# Designing a Minibinder for a Dual Specificity Phosphatase, Change by Change

The target is dual specificity protein phosphatase 19 from Polyneoptera, a member of a family that removes phosphate groups from proteins.

Target sequence: MSFLEKIIARKSLLHSCETTVTTISGHSYKEKILEDGTMVMTQPQFGASPGYVVDTKPDFQMALVLPGLYMGSQDVIQDADLLQKHSVTHILSLGVKPIIMDETLTHMYIQLLDLPESNLVSNLDQCFAFIDSAIQTGGCVFVHCNAGISRSASVVIAYLMKKQGMSYQQAFLYLKERRTMINPNPGFAQQLKDYEKMLKTLDGE

The binder is a 72-residue minibinder, and each trial applies its changes to the best design so far, the incumbent.

Starting binder sequence: RRVRAIRIDRSGNFPTYVLTSDDDAPLREAKQLIQLARQMEATPEEAAEQRREAARYLDEAGVDYVINDRPR

Predicted complex (target, then binder):
Amino acid sequence: MSFLEKIIARKSLLHSCETTVTTISGHSYKEKILEDGTMVMTQPQFGASPGYVVDTKPDFQMALVLPGLYMGSQDVIQDADLLQKHSVTHILSLGVKPIIMDETLTHMYIQLLDLPESNLVSNLDQCFAFIDSAIQTGGCVFVHCNAGISRSASVVIAYLMKKQGMSYQQAFLYLKERRTMINPNPGFAQQLKDYEKMLKTLDGE
Amino acid sequence: RRVRAIRIDRSGNFPTYVLTSDDDAPLREAKQLIQLARQMEATPEEAAEQRREAARYLDEAGVDYVINDRPR
Repeated sequence: MSFLEKIIARKSLLHSCETTVTTISGHSYKEKILEDGTMVMTQPQFGASPGYVVDTKPDFQMALVLPGLYMGSQDVIQDADLLQKHSVTHILSLGVKPIIMDETLTHMYIQLLDLPESNLVSNLDQCFAFIDSAIQTGGCVFVHCNAGISRSASVVIAYLMKKQGMSYQQAFLYLKERRTMINPNPGFAQQLKDYEKMLKTLDGE
Repeated sequence: RRVRAIRIDRSGNFPTYVLTSDDDAPLREAKQLIQLARQMEATPEEAAEQRREAARYLDEAGVDYVINDRPR
């Protein structure tokens, strides 16, 4: 029985409860879903903000990482003119699988949940092969996930480490300069640091 | 419709995005699943599977998330 099936079977037995949400700065607030499905903030903390806002603004940034390699959010996929302007031929999708209307685009999807325990490193070789294939054939690859913050950033950082000889810190700062919102989840950051050690061993450092 | 995001994490200074109407039902459902998964946590193994299923649902719904559940 799947987790969703277990939830549905027991939904009538569950009770309303408070949830604590913690921001990146370490501040926390509490909220509660009422029986009618509405959300109320039950305890604001430092900053005294309700801690939520309706965000309808898409992110169309195509961050140029290397010649033939861009990254960003899935919103870019919705803009065929933008993809065409940048001569995109290949799309690497991590964790989300958007509908791609242009059948001439080569599309690779990797199932990768944005959770600290997800295995990033086991996916890297196939991601690198796809990126290399696009660049070596004179094409251009767009690498994305949902928001272009964690999953796609982590793969691109690993690519820079492996293919450009950068340390983890060098690759992170290089990419951060080009897309300021990148922030690999803590588990991916640790896997990338471990990956750096593995690469140094192979190079005989 | 534009991308909406729910951020439940201590690693960023992001607002939590919450459904405000029935037209935003996918976001409300995803948030309810995350909260129910936390409420139903029974063992470390069950909690991990609950988080994976919630994350799959959020990915399918196009909802952004940040789940960082450890120091421990």

No binder here was made or tested: the structures are computed, and every effect on binding is a prediction.

The site on the target is mixed. A helix offers greasy F3 and I7 beside basic K6 and R10. The strand segment from C17 to T23 is rich in threonine, and nearby loops bring D55, T56, N146 and the greasy pair L113 and L115. Acidic E31, D75 and E117 and basic R151 are scattered around them.

## Trial 1: R7Q/R10Q/E29W

What happens when two arginines, in the binder's first strand and the loop after it, become neutral glutamines, and a glutamate on helix 1 becomes tryptophan?

Result: the variant is predicted to bind about as well as the incumbent, which stays. R7 and R10 had no steady partner, and E29 only brushed the target's K11. Now Q7 touches the target's Y52 and W29 reaches its I8, while Q10 still finds nothing. The binder also shifts, bringing T16 and Y17 against the target's T20 and T19. Why these gains bring no predicted benefit is not clear from the contacts.

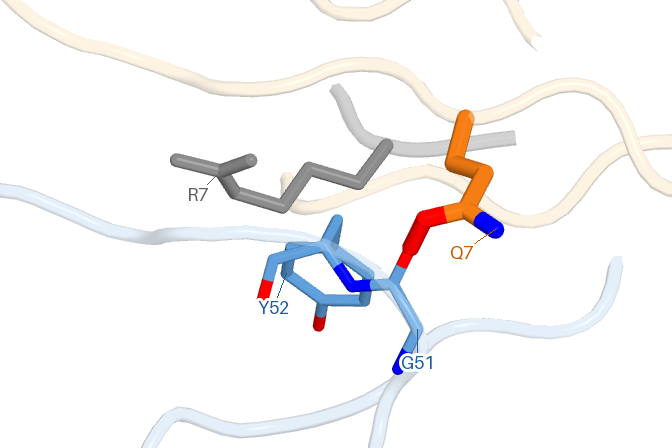
Close-up of R7Q, with the old binder laid onto the new pose: old side chain gray, new one orange, and target residues G51 and Y52 blue. In every panel, a dashed line is a polar contact in that particular model; a bond that most other predictions lack is treated as absent in the text.

## Trial 2: G12P/Y17F/E53D

Can the starting design take a proline in a loop, a tyrosine stripped of its hydroxyl in strand 2, and a shorter acid on helix 2?

Result: it scores level with the incumbent in silico, so nothing is carried forward. G12 and Y17 had no steady contact, and E53 made only slight contact with the target's L4. The model does not settle on a reliable placement for this variant, so its contacts cannot explain the result.

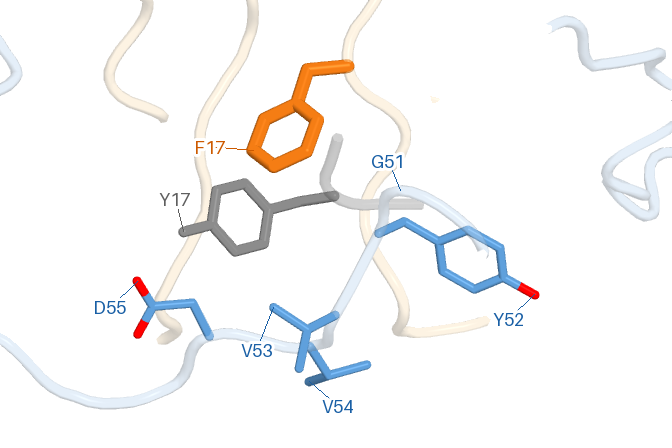
Close-up of Y17F, with the variant laid onto the earlier design's pose and target residues G51, Y52, V53, V54 and D55 drawn.

## Trial 3: R52A

How much does the long, charged side chain of R52 on helix 2 matter?

Result: removing it leaves the predicted binding about the same, and the incumbent stays. R52 rested on the target's L113, whereas A52 only grazes L113 and L115. The binder shifts, and P15 and Y17 form backbone hydrogen bonds with the target's T20. Those new contacts may offset the lost one. No charged partner was lost, since R52 had none.

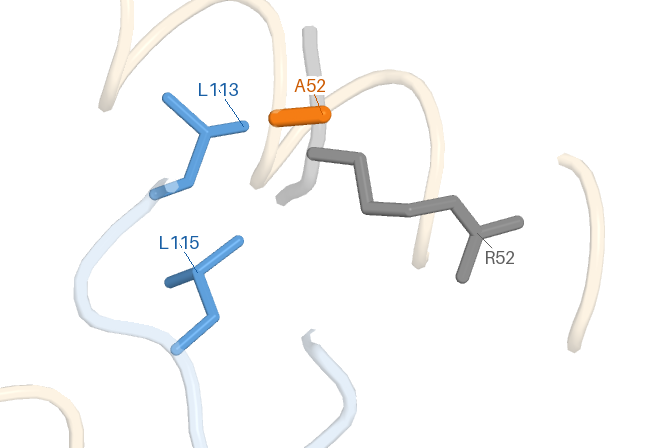
Close-up of R52A beside target residues L113 and L115.

## Trial 4: V3R/F14T/V18T

Three changes fall near the binder's first two strands: a greasy valine becomes arginine, and a phenylalanine and a valine become threonines. Does added polarity suit this edge?

Result: the trio outperforms the incumbent in silico by a wide margin and becomes the new incumbent. V3 barely met the target's D55. R3 pairs its charge with D75, packs against T56, K57 and P58, and shares a backbone hydrogen bond with T56. T14 gains contact with T19, and T18 keeps Y52 while adding P50. P15 and Y17 also settle against T19, though Q50 loses F3. A positive side chain near an acid is a likely contributor, but the three changes were not separated.

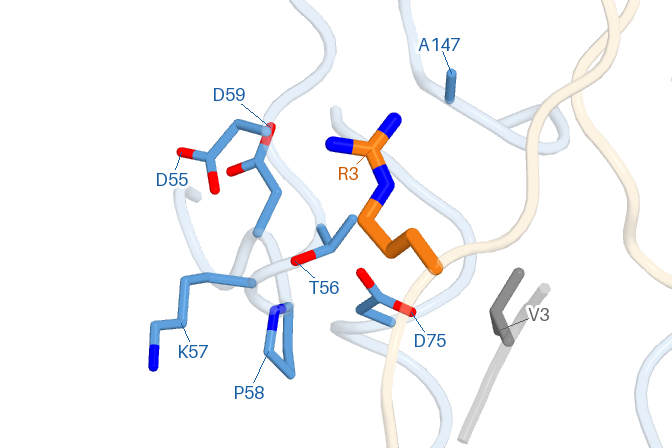
Close-up of V3R with target residues D55, T56, K57, P58, D59, D75 and A147 drawn.

## Trial 5: T20S/A54I/D64Q

Now a loop threonine loses a methyl group, a helix 2 alanine grows into isoleucine, and an aspartate in strand 3 becomes neutral glutamine. Is the exchange worthwhile?

Result: this variant is a better predicted binder, and it replaces the incumbent. S20 makes less contact than T20 did with the target's I24, V54 and T56. I54, however, packs on F3, which A54 hardly reached, and Q64 trades a hydrogen bond to N146 for contact with A147. R3's side chain gains a hydrogen bond to the backbone of D55 but leaves K57 and P58. The larger greasy side chain against F3 may help, though the credit cannot be divided.

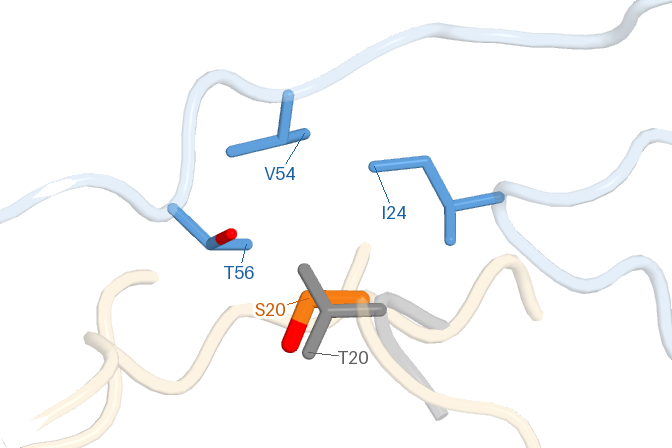
Close-up of T20S with target residues I24, V54 and T56 drawn.

## Trial 6: L19G/E53N/A55L

What if strand 2 loses its leucine side chain at position 19, while helix 2 swaps an acid for a neutral amide and an alanine for leucine?

Result: the combination is predicted to destabilize the complex badly, and the incumbent stays. L19 had packed on the target's V21 and shared backbone hydrogen bonds with T22 and I24. E53 had paired with K6, and A55 had sat against L113 and L115. The variant has no reliable modelled placement, so what replaces these contacts is unknown. Losing a greasy side chain and a negative charge together is a plausible cause.

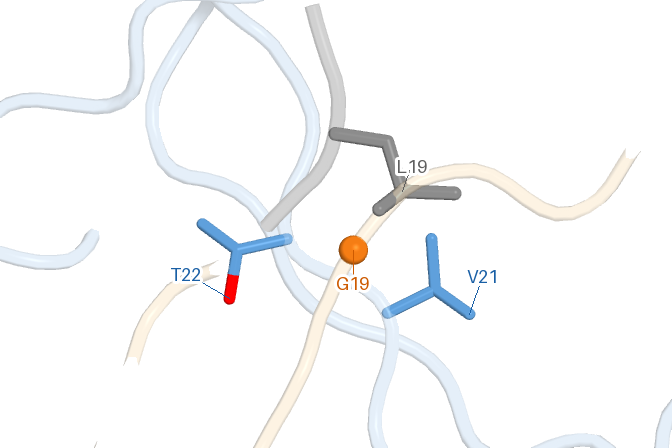
Close-up of L19G with target residues V21 and T22 drawn.

## Trial 7: R3V/S20A/E53D

Does the design still need its arginine at position 3 if S20 becomes alanine and E53 becomes aspartate at the same time?

Result: the variant ranks far worse in the predictions, and the incumbent stays. R3 had contacted T56 and paired with D75; V3 touches only A147. A20 packs on I24, while D53 meets F3 but loses K6. P15 and T16 also lose their contacts with T19 and T20. Valine cannot replace arginine's charge beside D75, which probably contributes, but the changes came together.

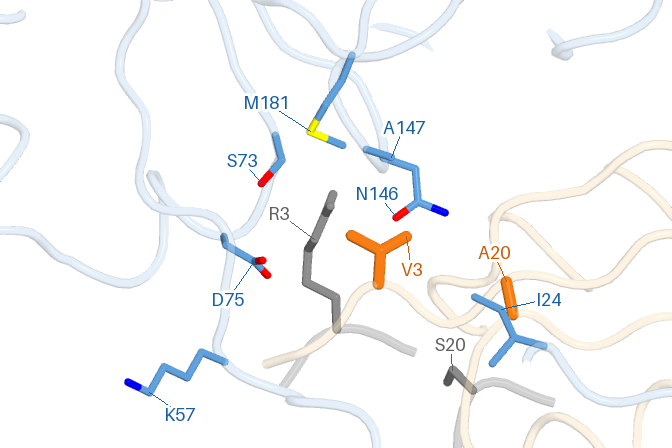
Close-up of R3V and S20A with target residues I24, K57, S73, D75, N146, A147 and M181 drawn.

## Trial 8: L19Y/I34F/E46W

Here three aromatic side chains arrive, one in strand 2 and one on each helix. Is more bulk welcome?

Result: the variant scores far below the incumbent in silico and is dropped. Y19 still packs on V21, but the backbone hydrogen bonds with T22 and I24 are gone. F34 loses I34's light touch on F3, and W46 gives up a salt bridge with R10 for packing on I7 and R10. R3 gains contact with K57, P58 and N146, which evidently does not compensate. The larger side chains may fit poorly, but no single one can be blamed.

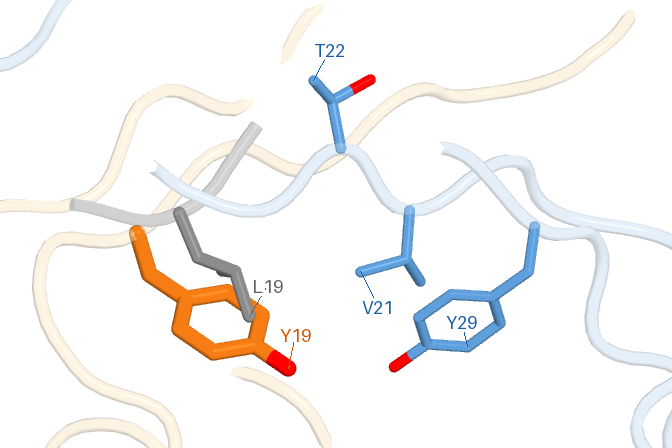
Close-up of L19Y with target residues V21, T22 and Y29 drawn.

## Trial 9: M40L/G62Q/Q64T

Would a different greasy side chain serve in the loop after helix 1, alongside two changes near strand 3?

Result: no real difference is predicted, and the incumbent holds. M40 packed on I7, R10 and L14; L40 keeps R10 and L14, adds L13 and loses I7. Q62 gives up a backbone hydrogen bond to N146 and touches Q74. T64 trades A147 for V54 and a hydrogen bond to N146. The gains and losses look roughly balanced, and position 40 stays greasy.

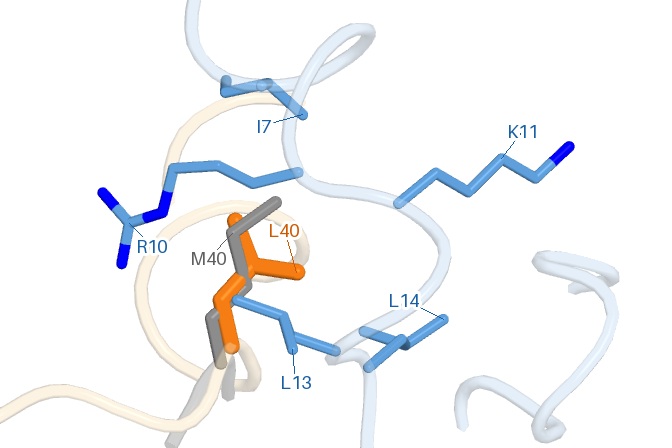
Close-up of M40L with target residues I7, R10, K11, L13 and L14 drawn.

## Trial 10: A55L

Position 55 on helix 2 faces leucines. Does a larger greasy side chain improve the match?

Result: this single change makes a much poorer predicted binder, so the incumbent stays. L55 touches the same two residues as A55, L113 and L115. Elsewhere, R3 loses its hydrogen bond to the backbone of D55, P15 loses T19, and L19 loses its backbone hydrogen bond with I24. Leucine is probably too large for this spot and disturbs the fit.

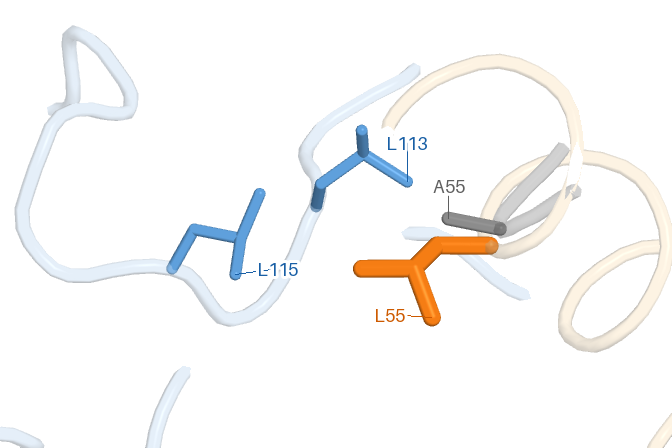
Close-up of A55L with target residues L113 and L115 drawn.

## Trial 11: L36F/Q39N/R52F

Can helix 1 take a phenylalanine at 36 and a shorter amide at 39, while helix 2 takes a phenylalanine at 52?

Result: the trio underperforms heavily in silico, and the incumbent stays. Yet F36 keeps I7, L14 and I33 and adds G37, and F52 keeps L113 and adds L115 and E117. N39 gains a side-chain hydrogen bond to the backbone of H15 but leaves C17 and I33, and R3 loses its packing on T56. These contacts do not account for so large a drop.

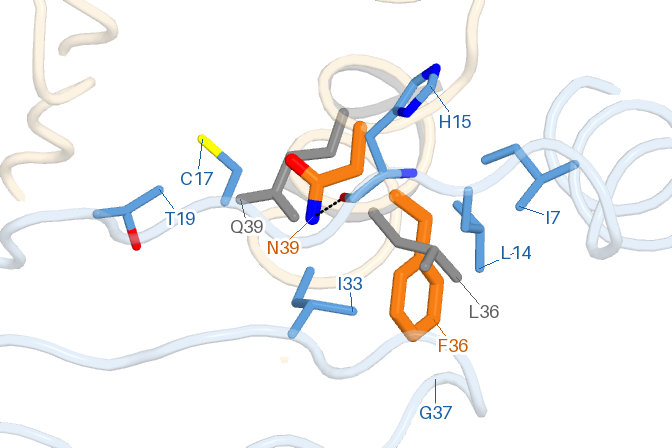
Close-up of Q39N and L36F with target residues I7, L14, H15, C17, T19, I33 and G37 drawn.

## Trial 12: R51H/A55F/D59Y

What if helix 2 exchanges an arginine for histidine, an alanine for phenylalanine and an aspartate for tyrosine?

Result: the complex is predicted to be far less stable, and the incumbent remains. R51 had paired with E117 and D59 with R151, while A55 lay against L113 and L115. The variant has no dependable modelled placement, so its new contacts are unknown. Tyrosine lacks the negative charge that D59 offered R151, a likely but unisolated part of the loss.

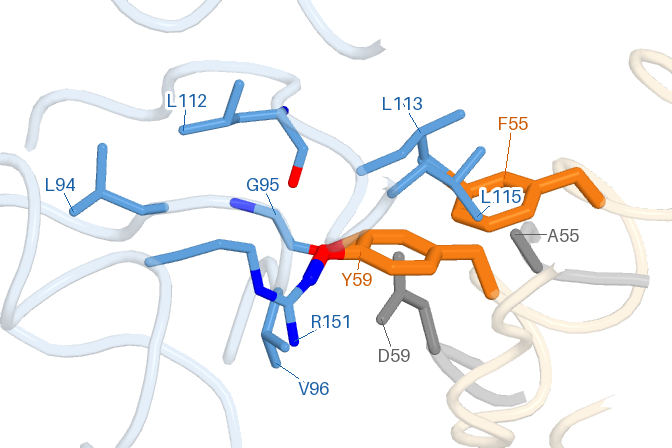
Close-up of D59Y and A55F with target residues L94, G95, V96, L112, L113, L115 and R151 drawn.

## Trial 13: E53D

On its own, does a slightly shorter acid at position 53 of helix 2 suit the target's basic K6?

Result: yes, as modelled: the variant ranks better than the incumbent and takes its place. D53 keeps both the packing and the salt bridge with K6, and adds contact with F3. R3 regains K57 and P58 and reaches A147, though its side chain no longer bonds to the backbone of D55. Keeping the charge while shortening the side chain seems to fit better here.

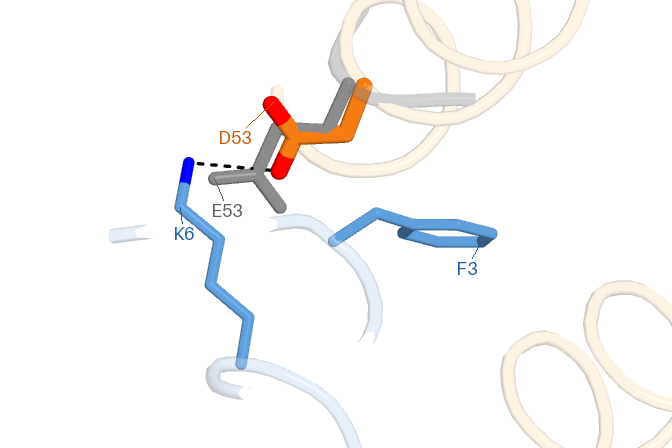
Close-up of E53D with target residues F3 and K6 drawn.

## Trial 14: M40I/G62S/V63I

How does the design respond to a branched greasy side chain at 40 and two small changes in the loop before strand 3?

Result: predicted binding is essentially unchanged, and the incumbent stays. M40 touched I7, R10, K11, L13 and L14, but I40 keeps only R10. S62 loses the backbone hydrogen bond to N146, and I63 grazes N146 as V63 did. R28 gains a salt bridge with E31, while Q39 loses hydrogen bonds to H15 and C17. Such gains may offset the losses.

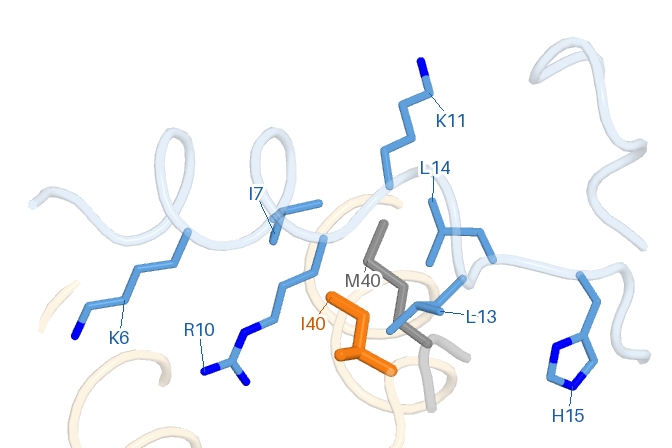
Close-up of M40I with target residues K6, I7, R10, K11, L13, L14 and H15 drawn.

## Trial 15: L36M/M40Q/R51I

Finally, what if helix 1 gets a more flexible greasy side chain at 36, the next loop a polar one at 40, and helix 2 loses the charge at 51?

Result: the variant is a far poorer predicted binder, and the incumbent stands. M36 keeps L14 but loses I7 and I33, and Q40 only brushes L14. I51 still packs on L115 but cannot pair with E117. I34 and A37 also lose F3. Losing greasy contact and a charge pair together is a reasonable explanation, with the shares unknown.

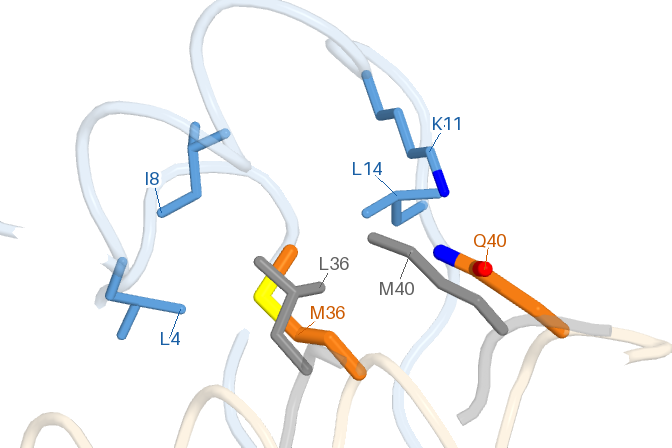
Close-up of M40Q and L36M, with the old binder laid onto the new pose and target residues L4, I8, K11 and L14 drawn.

## The best design

The overall best is the design from trial 13, predicted to be a far better binder than the start. It carries V3R, F14T, V18T, T20S, A54I, D64Q and E53D.

Final binder sequence: RRRRAIRIDRSGNTPTYTLSSDDDAPLREAKQLIQLARQMEATPEEAAEQRRDIARYLDEAGVQYVINDRPR

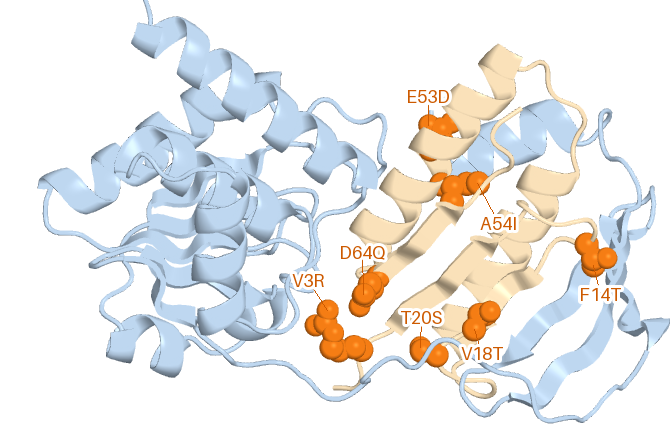
The whole final complex, target pale blue and binder pale orange, with side chains that differ from the start shown as orange spheres.

## What this target wants from a binder

The predictions favor an arginine at position 3, where it can meet D75 and T56; the trio that brought it in gained greatly, and the one that removed it lost greatly. They also favor an acid at 53 facing K6, with aspartate better than glutamate in the one direct comparison.

On the greasy side, L33, L36 and M40 cover I7, and I54 packs on F3. Position 40 tolerates leucine or isoleucine in mixed trials, while glutamine appeared only in a losing trio. Both replacements of L36 also sat in losing trios, so keeping leucine is the cautious choice. The clearest warning is at 55: keep alanine against L113 and L115, because leucine alone was predicted to be much worse.

In strand 2, L19 packs on V21 and its backbone bonds with T22 and I24; glycine and tyrosine both came in losing groups. Keeping R51 opposite E117 and D59 opposite R151 is likewise sensible, though neither was tested alone. R52 matters less, since alanine cost little in the starting design.

Overall, the predictions favor matching charges, keeping greasy side chains over the greasy patches, and not adding bulk where the fit is already close.